# A nanobody at the helix end of an anti-sigma factor antagonist

A glutamine closes the target chain, just past a helix whose last turn leaves backbone groups open to hydrogen bonding. Together with neighboring loops rich in glycine and proline, it forms the site studied here. The target is a bacterial anti-sigma factor antagonist, and the binder is a nanobody, numbered sequentially along its chain. All structures and outcomes are computed, and none has been checked by experiment.

Target sequence: MTVDIAARGPATVAALSGEVDLECSPAVRRALLDALRDGRPVIVDLSLVSYIDSSGIASLVEAYQAARKQGTALMLAAVSPAALRVMQLARLDRVFNIRPTVDDALAVLAQ

Starting nanobody: EVQLVESGGGVVQPGGSLRLSCVASRIDSIIKLAAWYRQTPGNQRDWLATINLAGNANYADSVKGRFTVSRDNAKNTVYLQMNSLRPEDTALYYCRDLIRLYWGQGTLVTVSS

Computed backbone of the complex, before any changes:
């Protein structure tokens, strides 16, 4: 599991890869919280996430809550069918702003 | 219905300064995530700066060091201080609420001798 952080215009893109589980969730949480401190909207790219469990989802929820508290936006992009099912079971699919791709999420900020 | 209103545009000589303001016309809630953009004829709007509710700001490389975004939450107002202006800064400047996705109408800045 890796996290790649890069600035893209008005946003920070945080690309997650691999399995987001209990072992990796503290690193994901720290990376997302640090990205939010810049004050740019954060787009979490989930396109390469093969597995996510409740601890991984909790890390995303913490980041979302931190974004709301700071007055910063957080969006999810390219949520896999497997990740979406986990979110739906927890009734979190409607909590997050989910876009089909990173480019779609970036377009929200430009349009 | 919320409107964002920019003001402070005008004509200034190269090297000069201007301060733009952006205020929400109906304020039950504060502008949480604000951004400034500019647009020249025939081009898309270019992002310049973003400021969140906590006051954390980020800038495009083209304006870093010359422009400063700030906010006064008591007035629900966001500012763009533009220093060391150049002719290429001539544009229509927009503020935007990035949470509600509202645009202002724009204020024109002209930098010329």
């Amino acid at each position: 599991m890796t996290v790649d952080i890069a600035a893209r215009g008005p946003a920070t893109v945080a690309a997650l890869s691999g399995e987001v589980d209990l072992e990796c969730s503290p690193a994901v949480r720290r990376a997302l919280l640090d990205a939010l401190r810049d004050g740019r909207p954060v787009i979490v790219d989930l396109s390469l996430v093969s597995y996510i469990d409740s601890s991984g989802i909790a890390s995303l929820v913490e980041a979302y809550q931190a974004a709301r508290k700071q007055g910063t936006a957080l969006m999810l992009a390219a949520v896999s069918p497997a990740a979406l099912r986990v979110m739906q079971l927890a009734r979190l699919d409607r909590v997050f702003n989910i876009r089909p791709t990173v480019d779609d999420a970036l377009a929200v900020l430009a349009q | 219905e919320v409107q964002l209103v920019e003001s402070g545009g005008g004509v200034v000589q190269p090297g000069g300064s201007l301060r733009l303001s952006c205020v929400a016309s109906r304020i039950d809630s504060i502008i949480k995530l604000a951004a400034w953009y500019r647009q020249t004829p025939g081009n898309q709007r270019d992002w310049l700066a973003t400021i969140n509710l906590a006051g954390n700001a980020n800038y495009a490389d083209s304006v870093k060091g010359r422009f400063t975004v700030s906010r006064d939450n008591a007035k629900n107002t966001v500012y763009l201080q533009m220093n060391s202006l150049r002719p290429e800064d001539t544009a229509l400047y927009y503020c935007r609420d990035l949470i509600r996705l509202y645009w202002g109408q724009g204020t024109l800045v002209t930098v010329s001798s």

At the outset, the binder's CDR3 and framework hold the helix end, with R96 and Y37 hydrogen bonding to its backbone. Framework W47 rests on target G9 and P10, while CDR1 and CDR2 meet the loops around target P41 and G71. Each design mutates the template, the best binder so far. Mutations always refer to binder residues.

## The loops around P41 and G71

Modeling suggests that, upon L53Q and L98I, the binder loses much of its affinity. In the template, L53 in CDR2 only grazes target Q70 and G71, and L98 in CDR3 brushes P41 and L109. The mutant has no reliable docked arrangement, so its contacts cannot be read, and such light original contacts do not explain the loss.

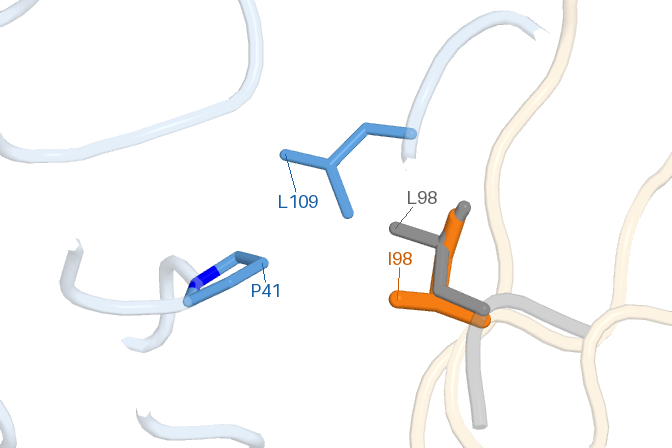
L98I near target P41 and L109, with the old side chain gray, the new one orange and target residues blue. The close-ups each come from a single predicted structure, whose polar contacts are dashed; only those that persist from model to model count as bonds in the text.

If L33M, N52Y and L53F are tested together, the design should come out far behind the template. L33 in CDR1 lies against target P41 and T72, while N52 in CDR2 rests on G39 and hydrogen bonds to T72. The model finds no convincing fit for the mutant. Two new aromatic rings may crowd these loops, though no single mutation can be blamed.

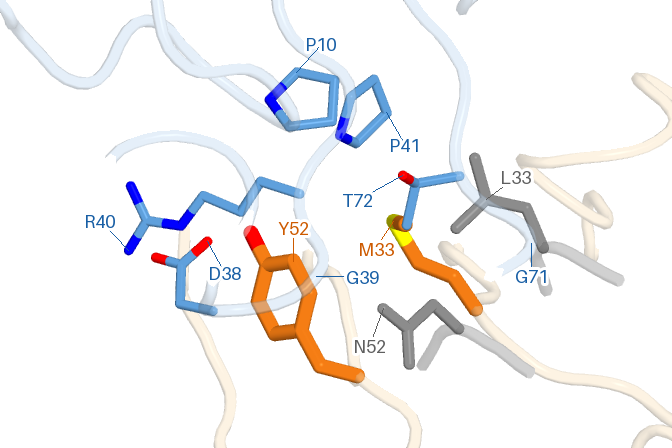
L33M and N52Y among target G39, P41, G71 and T72.

When N52I and N56Y are applied, contact with the target should weaken sharply, leaving no dependable complex. Isoleucine cannot reproduce the hydrogen bond from N52 to target T72. Tyrosine puts a ring where N56, also in CDR2, only skims target R37, D38 and G39. Lost polarity and added bulk are both plausible causes.

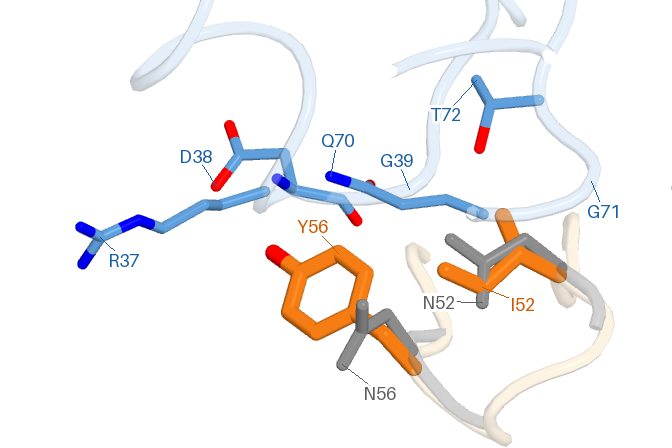
N52I and N56Y, overlaid on the template's pose, near target R37, G39 and T72.

## The helix end and the flanking contacts

Following T50L and R96W, the binder is predicted to bind far less tightly, with no settled position on the target. T50 in CDR2 has only glancing contact with target P10, G39 and P41. R96, however, hydrogen bonds to the backbone of target V108, L109 and Q111. Arginine suits the exposed carbonyls at a helix end, and tryptophan probably cannot replace its spread of donors.

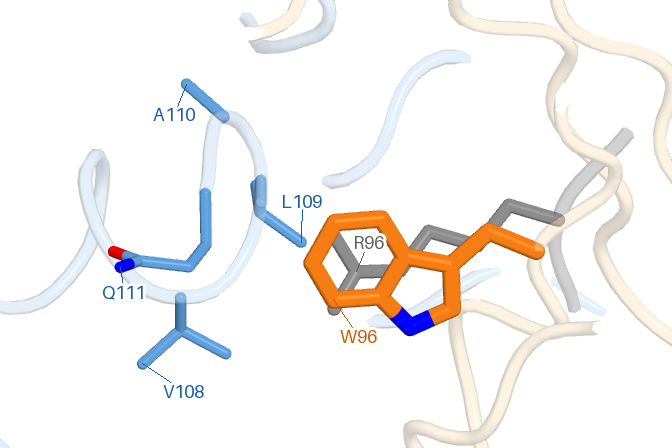
R96W beside target V108, L109, A110 and Q111.

Adding N58D and L101V should make binding much weaker, and the model cannot place this mutant with confidence. N58 in CDR2 hydrogen bonds to target R40 and the backbone of D38, while L101 in CDR3 leans on V108. Aspartate lacks the amide donor and brings negative charge near D38, and valine has a shorter reach. Either could matter.

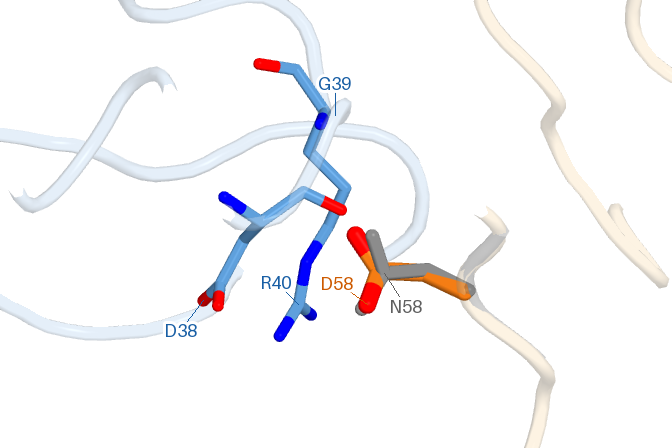
N58D, overlaid on the template's pose, beside target D38, G39 and R40.

The pair A54L and I99L appears inconsequential for predicted binding. In CDR2, leucine turns a faint touch on target Q70 into packing. In CDR3, L99 sits against target A73 just as I99 does. Extra nonpolar contact with a polar glutamine seems to offer little, and the template stays unchanged.

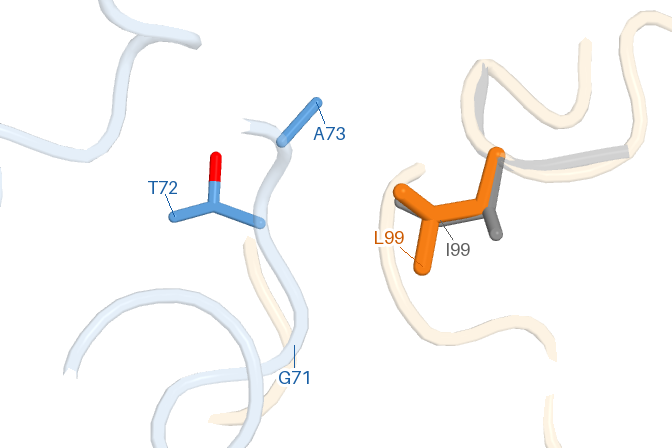
I99L next to target G71, T72 and A73.

Modeling suggests that, with K32M and R96M, affinity falls steeply and no credible complex forms. K32 in CDR1 lies against target G71, and R96 bonds to the helix end. Methionine keeps much of the length of each side chain but neither charge nor hydrogen bond donors. The missing donors at position 96 are the likelier cause, although the two mutations are not separated.

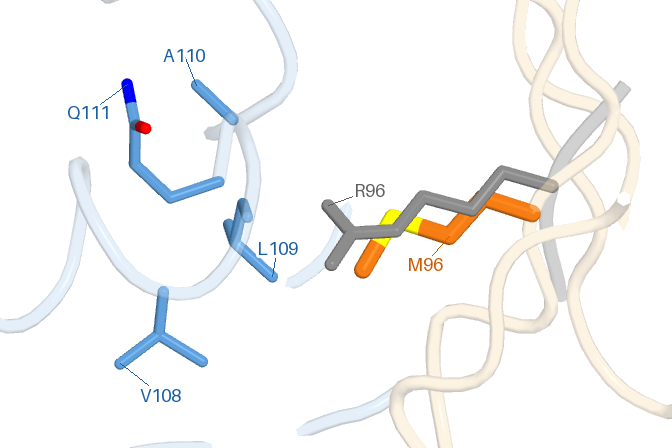
R96M facing target V108 through Q111.

## Q70, G39 and the proline patch

If L53G, A54E and L98Y are tested, the design should come out ahead of the template. G53 forms backbone-to-backbone hydrogen bonds with target Q70 and G71, perhaps because losing the side chain lets the loop approach. E54 packs against Q70. Y98 covers target P10, P41 and L109, a nonpolar patch well suited to an aromatic ring.

Elsewhere, binder N58 adds a hydrogen bond to D38 and W103 reaches A110, while I99 slips away from A73. The three mutations share the credit, and all enter the template.

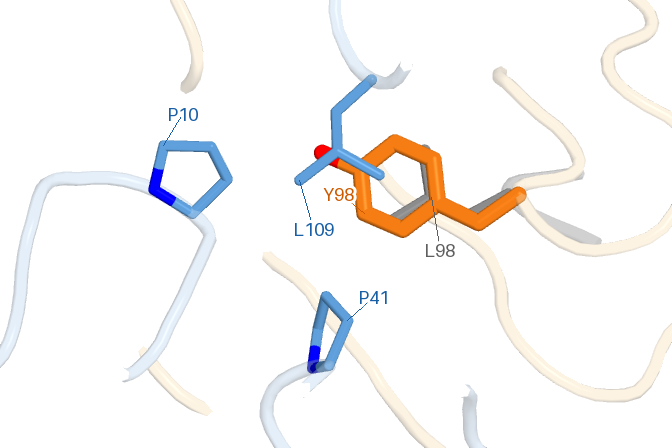
L98Y against target P10, P41 and L109.

When N52R and E54N are applied, the interface should weaken greatly, and its geometry becomes uncertain. N52 sits against target G39, where a long arginine may not fit. Asparagine at position 54 also shortens and neutralizes the side chain that packs against target Q70.

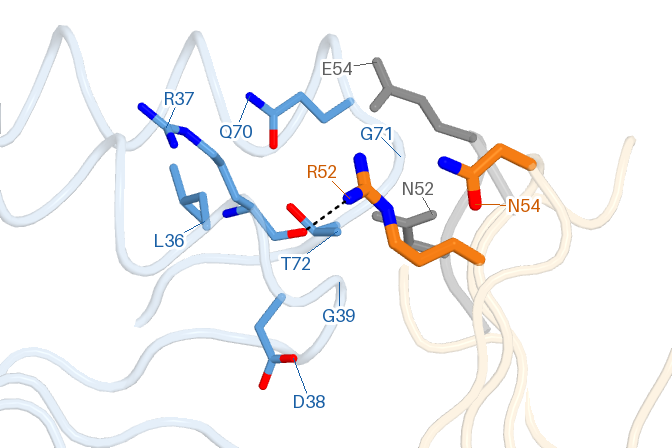
N52R and E54N near target R37, G39, Q70 and G71.

Following N52R and Y98F, binding is expected to be far looser, again without a trustworthy complex. Phenylalanine retains the ring that covers target P10, P41 and L109, and drops only the hydroxyl. Suspicion therefore falls on the arginine beside G39, which the preceding design shares, though a role for the hydroxyl is not excluded.

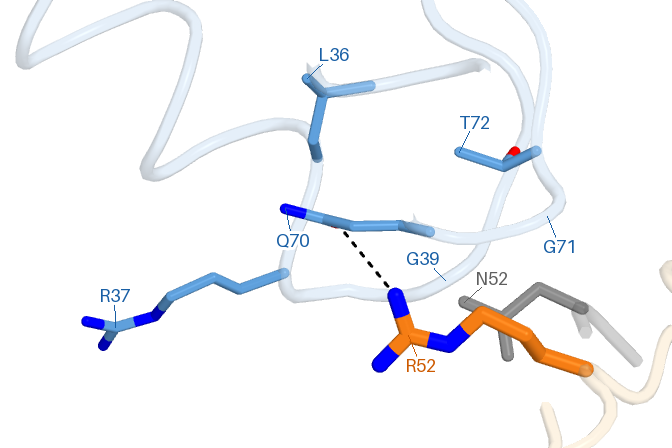
N52R among target L36, R37, G39, Q70 and T72.

Adding N58L and I99Y should weaken binding markedly, and the mutant docks in no reliable way. Leucine gives up the hydrogen bonds from N58 to target D38 and R40 and sets a nonpolar group beside these charged residues. Tyrosine enlarges a side chain that now only skirts target T72 and A73. Their separate effects are unknown.

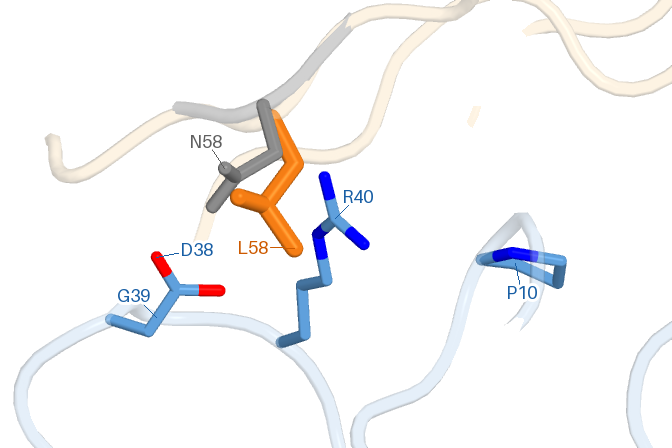
N58L, overlaid on the template's pose, near target D38, G39 and R40.

The combination of N52Y and L101V appears strongly detrimental to predicted binding, with no clear bound arrangement. It disturbs both N52 against target G39 and L101 against V108. Each mutation has appeared in another poor design, so neither is isolated, but tyrosine fits the pattern of large residues faring badly at position 52.

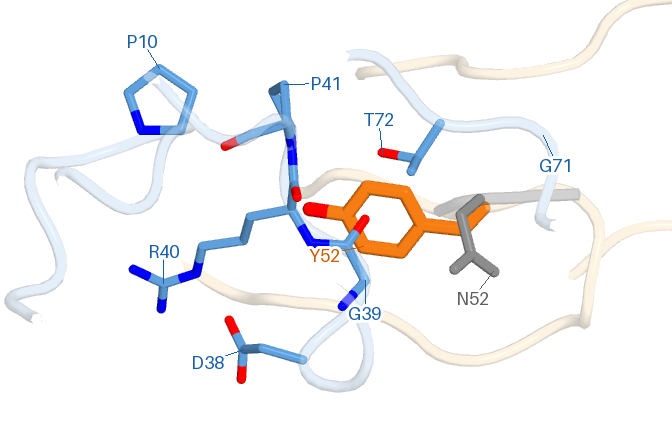
N52Y, overlaid on the template's pose, near target G39, P41 and T72.

## The rim and the G71 loop

Modeling suggests that, upon G55S and R100N, the binder gains affinity. Neither position 55 in CDR2 nor position 100 in CDR3 holds a lasting contact with the target, before or after, so contacts do not explain the gain. An effect on loop shape or overall charge is possible. Both mutations are carried forward.

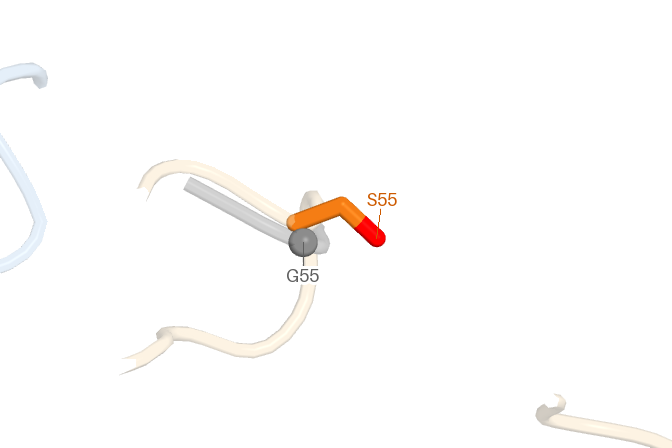
G55S, with no target residue close enough to be drawn.

If S29Y and N52D are tested, the design should rank above the template. Position 29 in CDR1 has no steady contact as serine or tyrosine. D52 keeps the packing on target G39 and adds a hydrogen bond to Q70. Aspartate is about the size of asparagine and readily accepts a bond from a glutamine amide, making it the more visible explanation. The template takes both mutations.

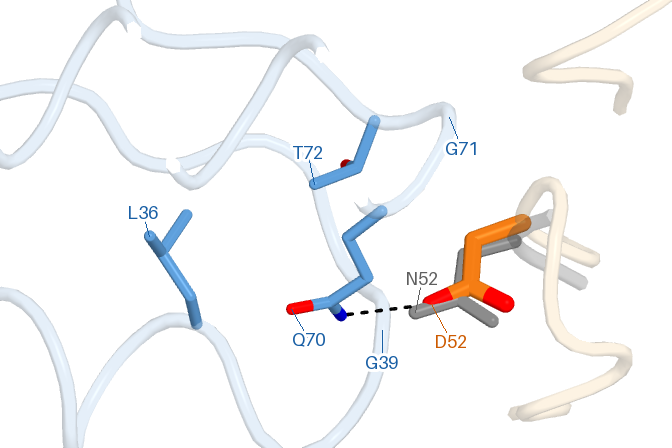
N52D beside target G39, Q70, G71 and T72.

When G53S and I99N are applied, the hold on the target should weaken severely, and no firm complex emerges. G53 makes the backbone bonds to target Q70 and G71, which even a small side chain might disturb, although the starting binder accommodates leucine here without them. Asparagine also makes the light contact of I99 with T72 and A73 polar. The cause remains open.

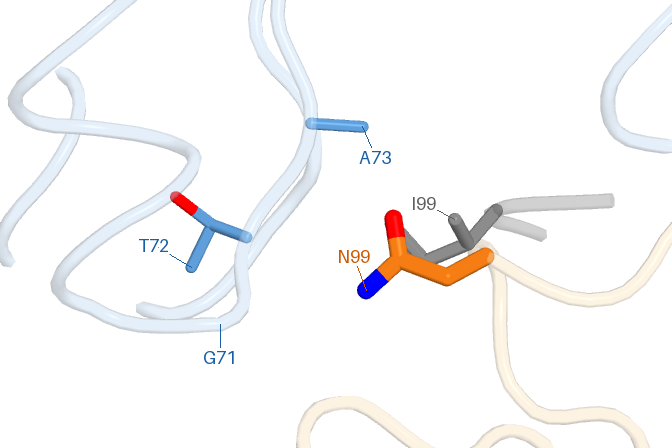
I99N near target G71, T72 and A73.

## From R37 to the helix end

Following R96Y and Y98A, the binder is predicted to bind much less tightly and cannot be docked convincingly. A tyrosine hydroxyl is a poor substitute for the arginine that bonds to the backbone of target V108, L109 and Q111. Alanine is too small to cover P10, P41 and L109, so two CDR3 contacts are probably compromised at once.

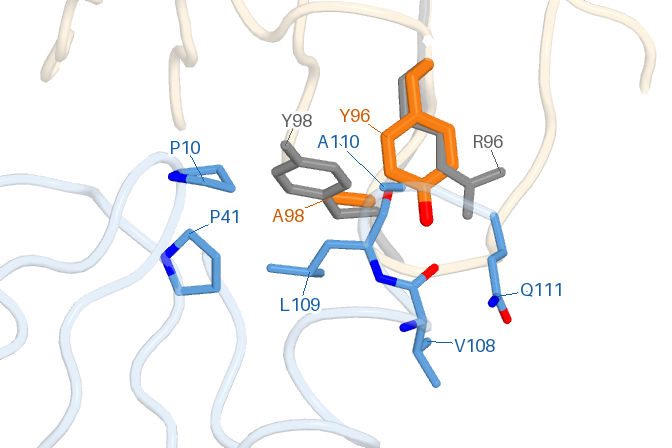
R96Y and Y98A, overlaid on the template's pose, near target P41, V108, L109 and Q111.

Adding N56R and N58G should make binding tighter. Where N56 only brushes the target, R56 packs along R37 and hydrogen bonds to Q70, despite the closeness of two positive charges. G58 gives up the bond to the D38 backbone and the packing on R40. The binder also loses the bond from D52 to Q70 and the contact of Y98 with P10.

The reach of R56 may outweigh these losses, or glycine may relax the loop. The hydrogen bonding of N58 is evidently dispensable in this setting, and both mutations join the template.

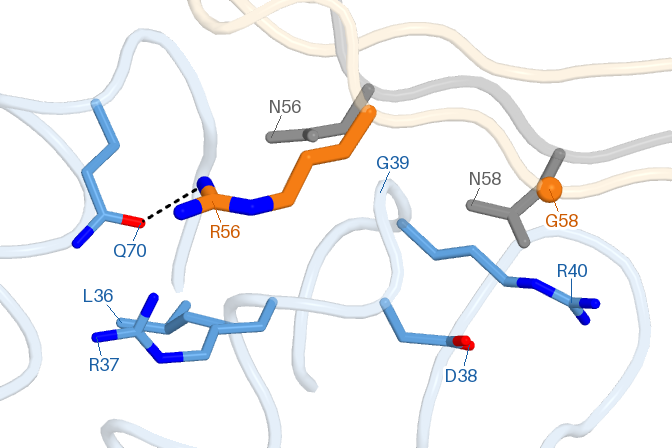
N56R and N58G beside target R37, D38, R40 and Q70.

The set T50F, R96Y and Y98G appears highly detrimental to predicted binding, yielding no believable complex. It removes the arginine from the target's helix end and the ring from P41 and L109. It also adds bulk where T50 lies lightly against P10 and the G39 to P41 loop. Any of these could contribute.

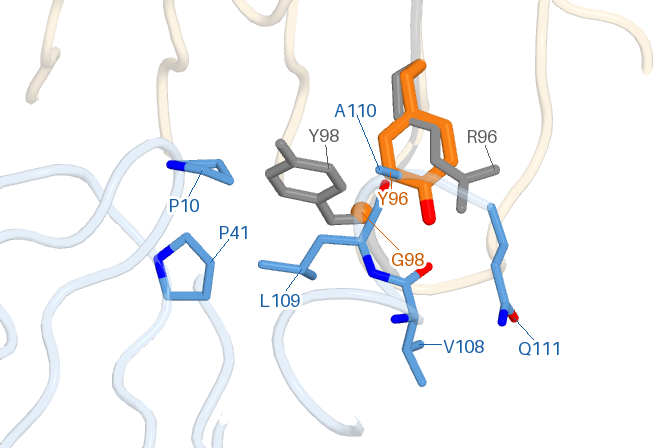
R96Y and Y98G, overlaid on the template's pose, near target P41, V108, L109 and Q111.

Modeling suggests that, upon Y98L and I99S, the binder loses affinity, though it still docks. L98 packs against target P41 and L109 as tyrosine does, but S99 loses the faint contact with T72 and A73. Binder W47 gains contact with R40, while R56 loses its bond to Q70. Smaller CDR3 side chains may shift the whole binder, and the template is retained.

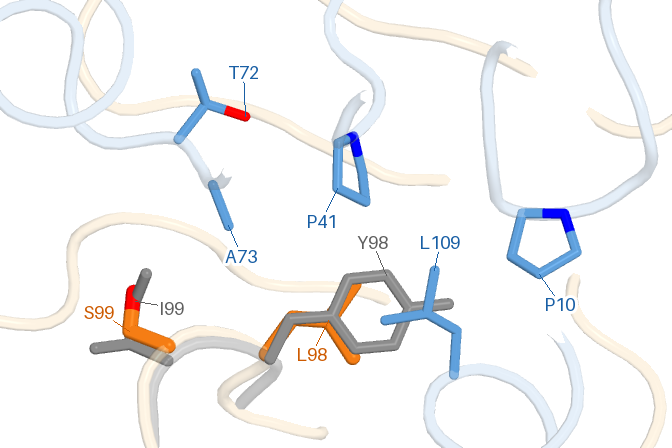
Y98L and I99S near target P41, T72, A73 and L109.

## The interface as a whole

The best design is the template completed by N56R and N58G, which also carries S29Y, N52D, L53G, A54E, G55S, L98Y and R100N. Its interface is modeled with confidence, and it is predicted to bind far better than the starting nanobody.

Final nanobody: EVQLVESGGGVVQPGGSLRLSCVASRIDYIIKLAAWYRQTPGNQRDWLATIDGESRAGYADSVKGRFTVSRDNAKNTVYLQMNSLRPEDTALYYCRDYINLYWGQGTLVTVSS

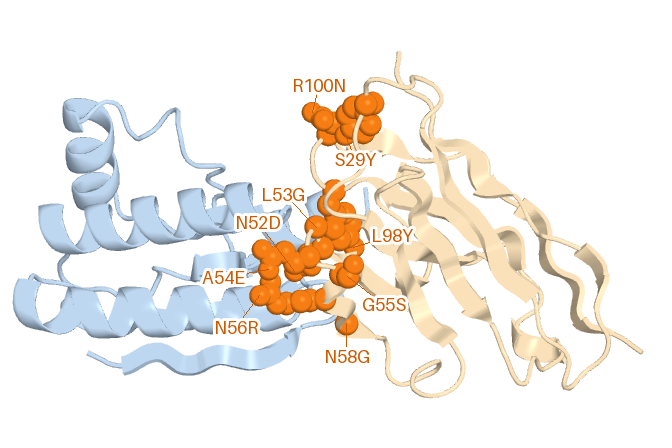
The final complex, with the target pale blue, the binder pale orange and side chains that differ from the start as orange spheres.

The predictions favor a binder that bonds to the target's exposed backbone at two places. At the helix end, R96 supplies donors to V108, L109 and Q111, supported by binder Y37 and W103, with L101 against V108. At target Q70 and G71, a glycine at position 53 accompanies direct backbone pairing, flanked by E54 and a long, polar R56 that reaches both Q70 and R37.

Between these places, the models favor nonpolar cover: Y98 over target P41 and L109, L33 over P41, T72 and A73, and W47 over G9 and P10. Position 52, against target G39, suits a compact asparagine or aspartate, and position 58 can be as small as glycine.

The predictions argue against replacing R96, putting large or hydrophobic residues at position 52, shortening L101, or stripping position 98 to alanine or glycine. Because every design combines mutations, these preferences rest on recurring patterns and not on isolated effects.